# Nanobody substitutions against a Bradyrhizobium PEP-CTERM protein

The target is a PEP-CTERM protein-sorting domain-containing protein from Bradyrhizobium, possibly one domain of it.

Target sequence: MWFKSIVVAAGLAVVAMGSTEASASQFLANGSFETGDFTGWNLTGDQGLVFVVDGSAVPYVGGGVTQGAQQGSFYVYEGPVGSEAILSQTFADTIGATLTISGWVTGDGSQPSDVRFLFNGIELGAVNPVPDQQWTQYVFTAIATGNDTFSVAFQNDNSFNGLDNFSVSNISAVPESGTWALMLLGFAGLGALRYYRNRTSVV

Starting nanobody (VHH): EVQLVESGGGLVQAGGSLRLSCVASGIIVSLRVMAWYRQPPGNERDWVATIFLDQRNYADSVKGRFTVSRDNAKNTLYLQMNSLEPEDTATYYCWDAFDDIWGQGTLVTVSS

This is the structural model for those sequences.
Amino acid sequence: MWFKSIVVAAGLAVVAMGSTEASASQFLANGSFETGDFTGWNLTGDQGLVFVVDGSAVPYVGGGVTQGAQQGSFYVYEGPVGSEAILSQTFADTIGATLTISGWVTGDGSQPSDVRFLFNGIELGAVNPVPDQQWTQYVFTAIATGNDTFSVAFQNDNSFNGLDNFSVSNISAVPESGTWALMLLGFAGLGALRYYRNRTSVV
Amino acid sequence: EVQLVESGGGLVQAGGSLRLSCVASGIIVSLRVMAWYRQPPGNERDWVATIFLDQRNYADSVKGRFTVSRDNAKNTLYLQMNSLEPEDTATYYCWDAFDDIWGQGTLVTVSS
């Protein structure tokens, strides 16, 4: 049970380390729409039925669950008919960097419907049709070219979709916390064993 | 049954103003995504303005000139059209997006 003693000592070190993640560069402004509008975004196409709504005033029923916004208070409530609307942002980045691109989608299963994720006009992936689902995260990668455009294109002919919490970053959205934590516990454990041996020798 | 009835169309000189009304029955206008469309003579129906809760969206061609609004007590949707141009000549329709119901339309003619 040698890890139990090491874990107790490492527990204090983990609290000290819990405040420092490498800063992810977030390339999107207003990715969760918390301004209550499309500030930072370019909205084009069939934009008549595209809204930023307060999730407490306009809850969304998806996957049989009544939901507010995925993050914060506001989300995009959209249902362009017959053609898509497009939300886009252009940003400077470092050529060759791997970008993690993500967004959250909720739907009621109505068709025809789609949500497409694009990088420089090239489709990374599509949700087609948008299923009857709770807020669900979709994640993609792309290689930065120095000045890049993220877009999301969407429609729903017979209902509305919910969109929220778009992100483009140069750091993985899901760090390997288990591996990182095990490495830290391992180093702390070795340090604690040496500390106890040294204390025993002195005593 | 949902029914939408537009009124207020007519002939107006360029630079003038006109207010269209859409009286609804069978729905509560303040709870719906409601829109104005227009169909110019010999052309397809074009989106003009949308209202949902406290949000209003406008086509670029009418921004700053047209205002969509509603009166909840009268269950009525309005389109205030200012600085009218001959290109605004069209039949104007109101639309309930949830039921896909259209009014019969009201003709607006803008003379030069």
């Amino acid at each position: 049970m040698w890890f139990k003693s090491i874990v107790v000592a490492a527990g204090l070190a983990v609290v000290a380390m819990g405040s420092t993640e490498a800063s992810a560069s977030q390339f999107l402004a207003n990715g969760s729409f918390e301004t209550g509008d499309f500030t930072g975004w370019n909205l084009t196409g069939d934009q008549g039925l595209v809204f930023v709504v307060d999730g407490s005033a306009v809850p969304y029923v998806g996957g049989g669950v009544t939901q507010g916004a995925q993050q914060g208070s506001f989300y995009v409530y959209e249902g362009p008919v017959g053609s898509e609307a497009i939300l886009s942002q252009t940003f400077a980045d470092t050529i060759g960097a791997t970008l993690t691109i993500s967004g959250w989608v909720t739907g009621d299963g109505s068709q025809p419907s789609d949500v497409r994720f694009l990088f420089n006009g090239i489709e990374l992936g599509a949700v087609n049709p948008v299923p009857d689902q709770q807020w669900t995260q979709y994640v993609f990668t792309a290689i930065a070219t120095g000045n890049d455009t993220f877009s999301v294109a969407f429609q729903n002919d017979n209902s509305f979709n919910g969109l929220d919490n778009f992100s483009v970053s140069n750091i993985s959205a899901v760090p390997e916390s288990g591996t990182w934590a095990l490495m830290l516990l391992g180093f702390a454990g070795l340090g604690a064993l040496r500390y106890y041996r040294n204390r025993t020798s002195v005593v | 049954e949902v029914q939408l009835v537009e009124s207020g169309g007519g002939l107006v000189q360029a630079g003038g103003s006109l207010r269209l009304s859409c009286v609804a029955s069978g729905i509560i206008v303040s709870l719906r995504v409601m829109a104005w469309y227009r169909q110019p003579p010999g052309n397809e129906r074009d989106w003009v303005a949308t209202i949902f809760l406290d949000q209003r969206n406008y086509a670029d061609s009418v921004k700053g000139r047209f205002t969509v609004s509603r009166d909840n007590a009268k269950n009525t949707l309005y389109l205030q059209m200012n600085s009218l141009e001959p290109e605004d000549t069209a039949t104007y329709y109101c639309w309930d997006a949830f039921d896909d119901i259209w009014g019969q339309g009201t003709l607006v003619t803008v003379s030069s």

The site comprises the target's V50–V53 strand, strand residues Y77 and N156, and nearby loops bearing Q47–L49, V58, G79, V81 and D157–F160. The nanobody meets it with all three CDR loops and framework residue W47.

Every structure and outcome here is a computer prediction, with nothing measured. Numbering is sequential along each chain and follows no antibody scheme. Each design alters the current lead, the best nanobody so far, and is compared with it.

## T50L

What happens when CDR2's T50 becomes leucine? The design ranks far worse. Threonine lies against target G48 and F51 and hydrogen-bonds to the G48 backbone, whereas the variant cannot be placed reliably. Leucine is larger and has no hydroxyl, so crowding or a lost bond could be responsible.

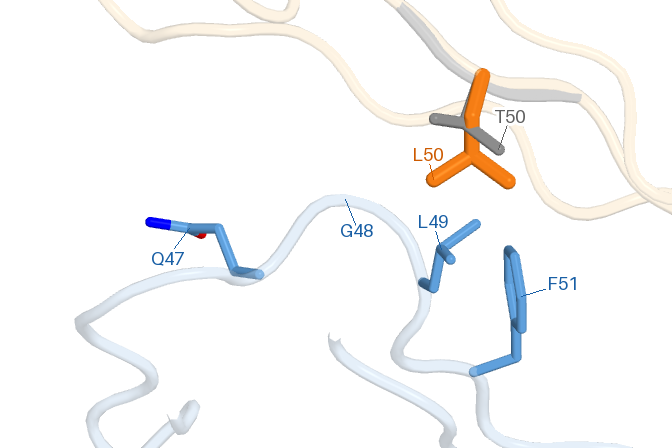
T50L laid onto the earlier pose near target G48 and F51, with the old side chain gray, the new one orange and target residues blue. The close-ups each come from a single predicted structure, whose polar contacts are dashed; the description keeps to bonds found in a majority of the models.

## N57Y

Can tyrosine replace N57 in CDR2? This design also ranks far worse. Asparagine hydrogen-bonds to the backbone of target V50, while tyrosine leaves the binding mode uncertain. Its long, rigid side chain probably cannot put a polar group where the short amide does.

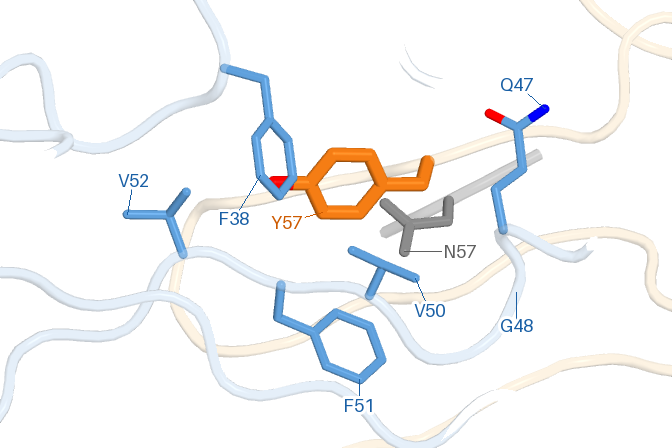
N57Y near target Q47, G48, V50 and F51.

## N57L

How does leucine, closer to asparagine in size, fare here? It ranks worse. L57 touches target F51 but loses the V50 bond, and nanobody W47 and T50 lose their packing against target Q47 and G48, respectively. A nonpolar contact seems a poor trade for the backbone bond.

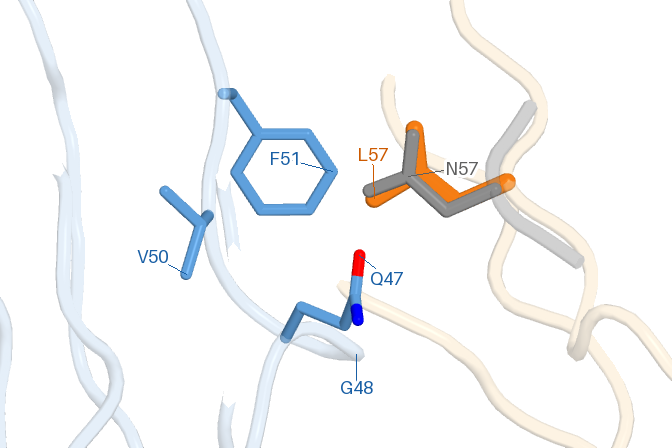
N57L beside target V50 and F51.

## F52W

What about a larger ring at CDR2 position 52? Tryptophan ranks far worse. Phenylalanine nestles among target F51, V53, V58 and Y77, but no dependable arrangement emerges with tryptophan. This largely hydrophobic patch may not accommodate the changed shape.

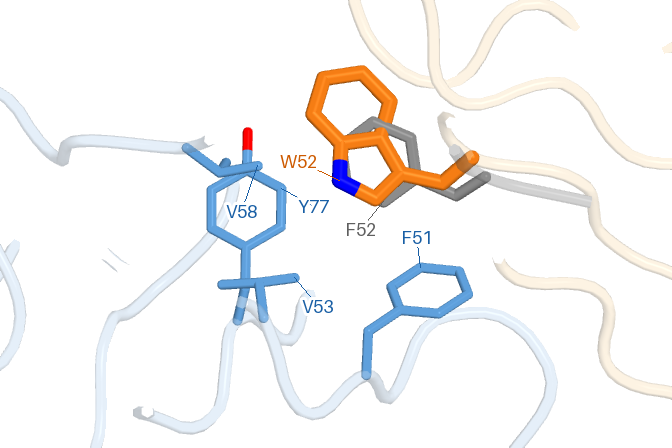
F52W among target F51, V53, V58 and Y77.

## D54N

Does removing the charge from CDR2's D54 matter? The design ranks about the same, and the substitution is not kept. Neither side chain touches the target consistently, which likely explains the indifference.

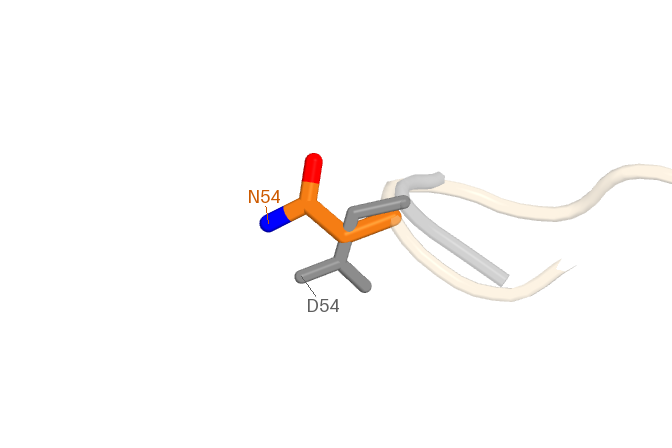
D54N, with no target residue close enough to draw.

## Q55W, N57Y and A97F

What do aromatics at CDR2 positions 55 and 57 and CDR3 position 97 do together? They rank far worse, and the complex is poorly defined. In the current lead, Q55 contacts target F51 and bonds to the V52 backbone, N57 bonds to target V50, and A97 touches target L49. N57Y is already damaging alone, so the other substitutions cannot be judged here.

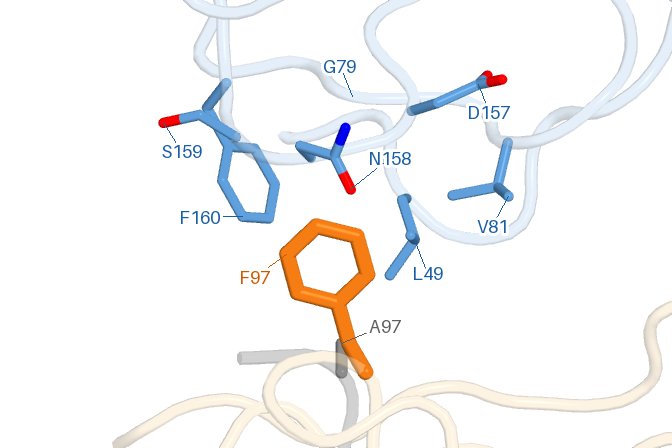
A97F near target L49, V81 and D157–F160.

## V33E

Can CDR1's V33 take a charge? With glutamate the design ranks far worse. Valine rests against target F51 and F160, whereas the variant finds no reliable fit. Burying a carboxylate against these nonpolar rings would probably cost it water without supplying a partner.

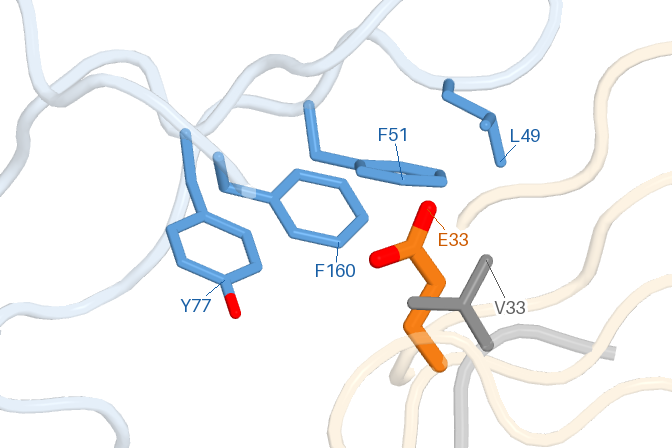
V33E near target F51 and F160.

## Q55W

How does Q55W behave alone? It ranks far worse. Glutamine's contact with target F51 and bond to V52 give way to an unresolved interface. Tryptophan could stack on a phenylalanine in principle, but it may be too bulky here.

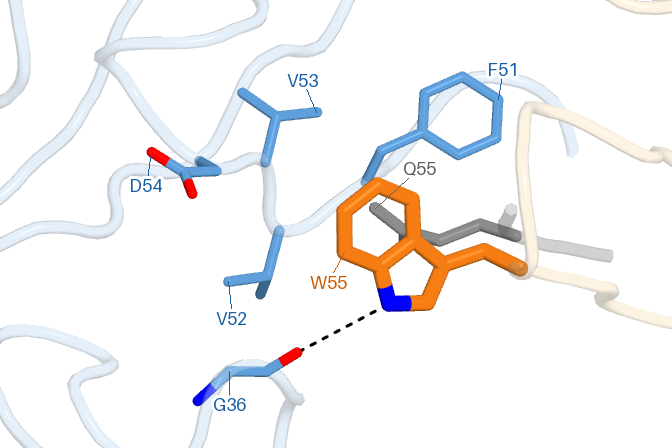
Q55W beside target F51, V52 and V53.

## T50H, L53I and N57Q

What follows from these three CDR2 substitutions? The design ranks far worse, with no trustworthy placement. L53 only grazes target V58 in the current lead, while T50 and N57 bond to the backbone of target G48 and V50. Histidine and glutamine are polar too, but their longer reach may spoil that geometry. No single substitution can be blamed.

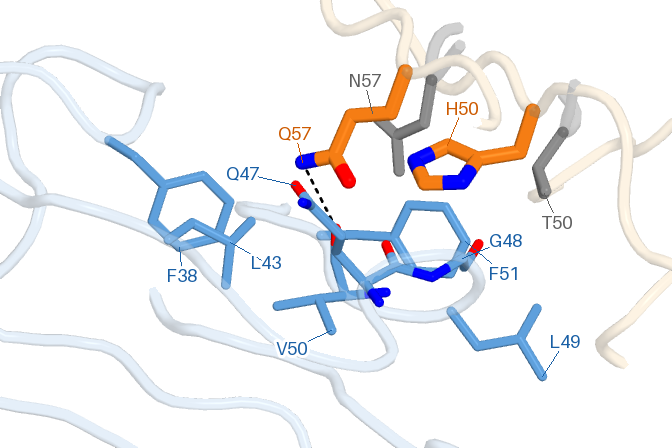
T50H and N57Q near target Q47–F51.

## T50I, F52Y and F98Y

What if position 50 loses a hydroxyl while 52 and CDR3's 98 each gain one? The result ranks worse, and its geometry is uncertain. Isoleucine's side chain cannot hydrogen-bond to target G48. The tyrosines add polar tips where F52 meets the hydrophobic patch and F98 meets target F160. Any of these could contribute.

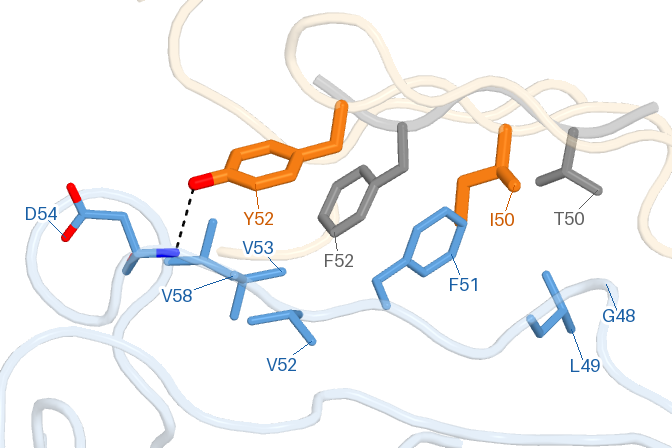
F52Y and T50I near target G48, F51, V53 and V58.

## V33I

What does one more carbon at position 33 do? The design ranks better and becomes the current lead. Isoleucine keeps valine's contacts with target F51 and F160, though nanobody T50 stops packing against target G48 and nanobody F98 leaves target F160. Fuller nonpolar packing is plausible, but the contacts alone do not explain the gain.

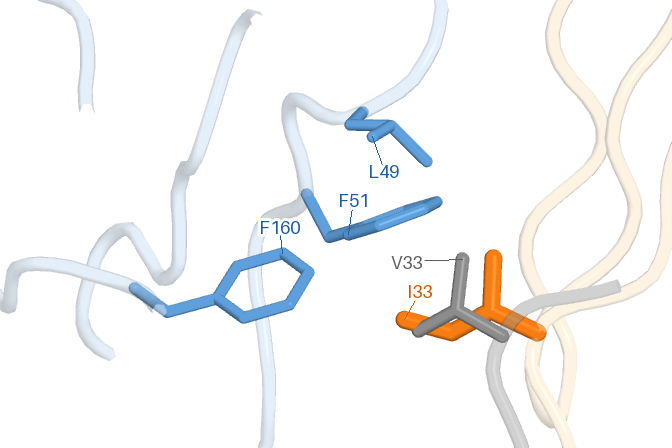
V33I beside target L49, F51 and F160.

## N57F

With I33 in place, can position 57 hold phenylalanine? The variant ranks far worse and has no convincing binding mode. N57 in the current lead bonds to the backbone of target Q47 and V50. Phenylalanine's side chain cannot do so and, like tyrosine's, probably adds unwelcome bulk.

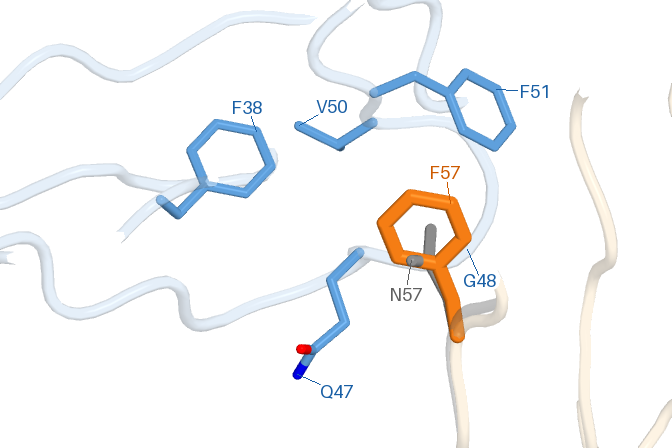
N57F laid onto the earlier pose near target Q47, G48 and V50.

## T50M, F52M and Q55V

How do aliphatic side chains fare across CDR2? Together they rank far worse, leaving the interface undetermined. They remove the polar groups of T50 and Q55, which bond to target G48 and V52, and the F52 ring on the hydrophobic patch. All three original residues touch target F51, so its cover may suffer, but their effects cannot be separated.

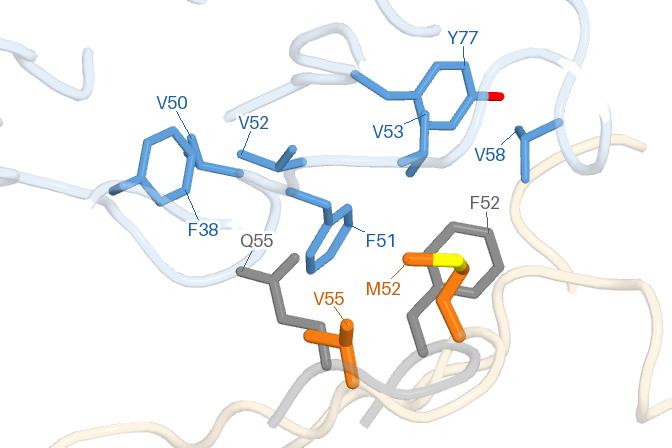
F52M and Q55V near target F51, V52, V53 and Y77.

## I33T, T50I and L53Y

What comes of threonine at 33, isoleucine at 50 and tyrosine at 53? Again the design ranks far worse, with its orientation in doubt. A hydroxyl arrives where I33 meets target F51 and F160, another leaves where T50 bonds to target G48, and a ring replaces the leucine brushing target V58. Misplaced polarity is one possible explanation.

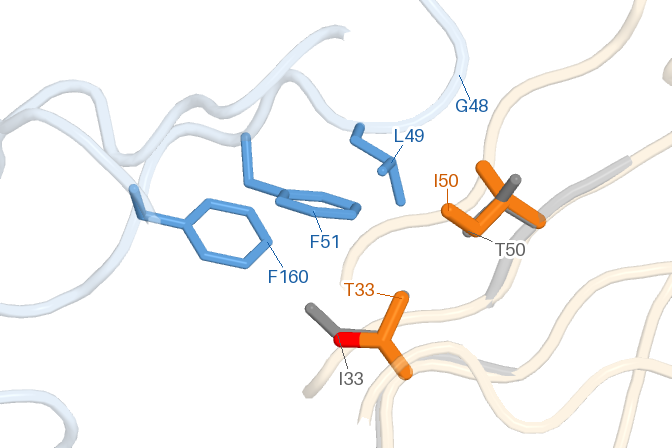
T50I and I33T laid onto the earlier pose near target G48, F51 and F160.

## A97R

What does a long, charged side chain do at CDR3 position 97? Arginine ranks better and joins I33 in the current lead. Alanine had no persistent contact in the preceding lead. R97 lies along target L49 and F160 and hydrogen-bonds to the backbone of N156, D157 and S159, while nanobody N57 gains a bond to target G48. Arginine appears to suit both surfaces, with a hydrocarbon stem for the nonpolar side chains and a guanidinium tip for backbone carbonyls.

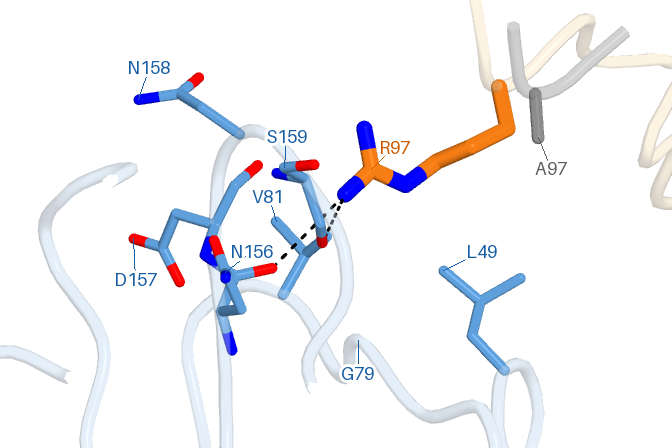
A97R near target L49 and N156–S159.

## N57S

Is a smaller polar residue enough at 57? Serine ranks worse. It merely skims target G48, where asparagine bonds to both G48 and V50. Nanobody Q55 also loses contact with target F51, although R97 adds a bond to the target G79 backbone. Serine is probably too short to stand in for the amide.

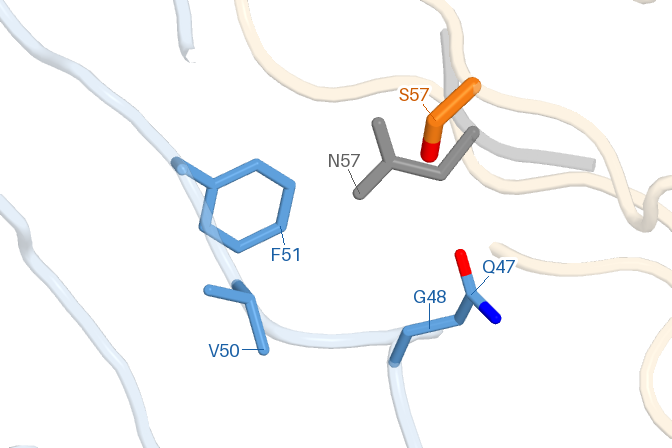
N57S near target G48 and V50.

## R32N, I33V and Q55L

What results from R32N and a return to valine in CDR1, together with Q55L in CDR2? The design ranks better, and all three substitutions are kept. Position 32 makes no lasting contact before or after, and V33 still meets target F51 and F160. L55 retains the contact with target F51 but gives up the V52 bond, which is evidently dispensable in this combination.

Elsewhere, nanobody R97 gains a bond to target G79 and contact with V81 while losing its D157 bond. Nanobody F98 returns to target F160, and W47 leaves target Q47. Leucine may suit the F51 ring, but no substitution can be credited individually.

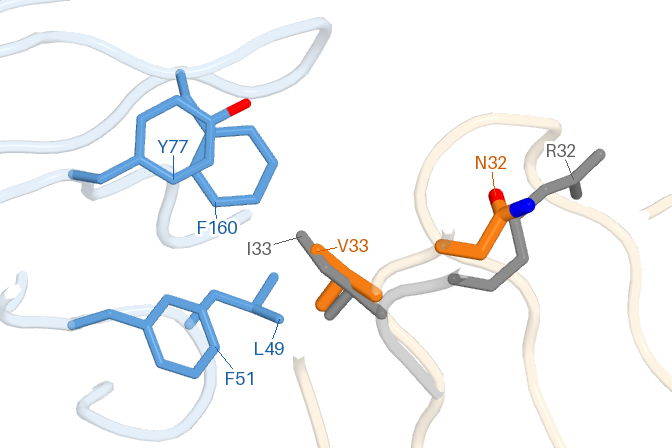
I33V and R32N, with target L49, F51, Y77 and F160.

## The resulting nanobody

This last design is the best overall. It ranks far better than the start and has a confidently predicted interface. With position 33 back to valine, its net substitutions are R32N, Q55L and A97R.

Final sequence: EVQLVESGGGLVQAGGSLRLSCVASGIIVSLNVMAWYRQPPGNERDWVATIFLDLRNYADSVKGRFTVSRDNAKNTLYLQMNSLEPEDTATYYCWDRFDDIWGQGTLVTVSS

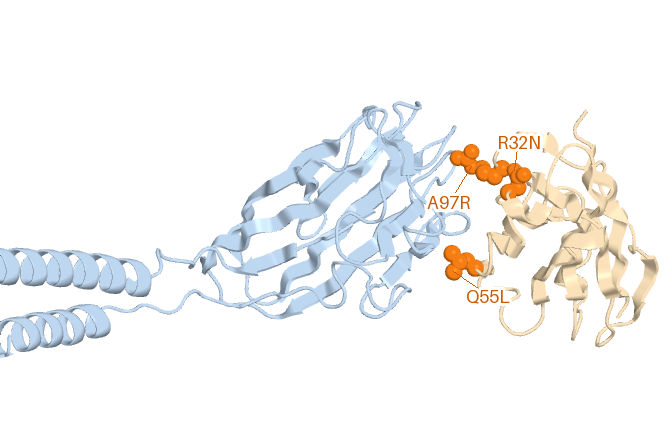
The final complex, with the target pale blue, the nanobody pale orange and side chains that differ from the start as orange spheres.

## What this target wants

The predictions favor nonpolar cover for target F51 and F160. On the nanobody, that means valine or isoleucine at 33 and phenylalanine at 52, which also reaches target V53, V58 and Y77. Leucine fits at 55, though it is only tested in combination. Nanobody F98, W95 and W47 add contacts with target F160, L49 and G48, respectively, but none is varied alone.

They also favor polar side chains of the right length facing the target's backbone. Nanobody T50 bonds to target G48 and N57 to target G48 and V50, and every design replacing either ranks worse. Arginine at 97 combines packing against target L49, V81 and F160 with bonds to the G79, N156 and S159 backbone.

The predictions argue against glutamate at 33, leucine at 50, tryptophan at 52 or 55, and aromatics, leucine or serine at 57.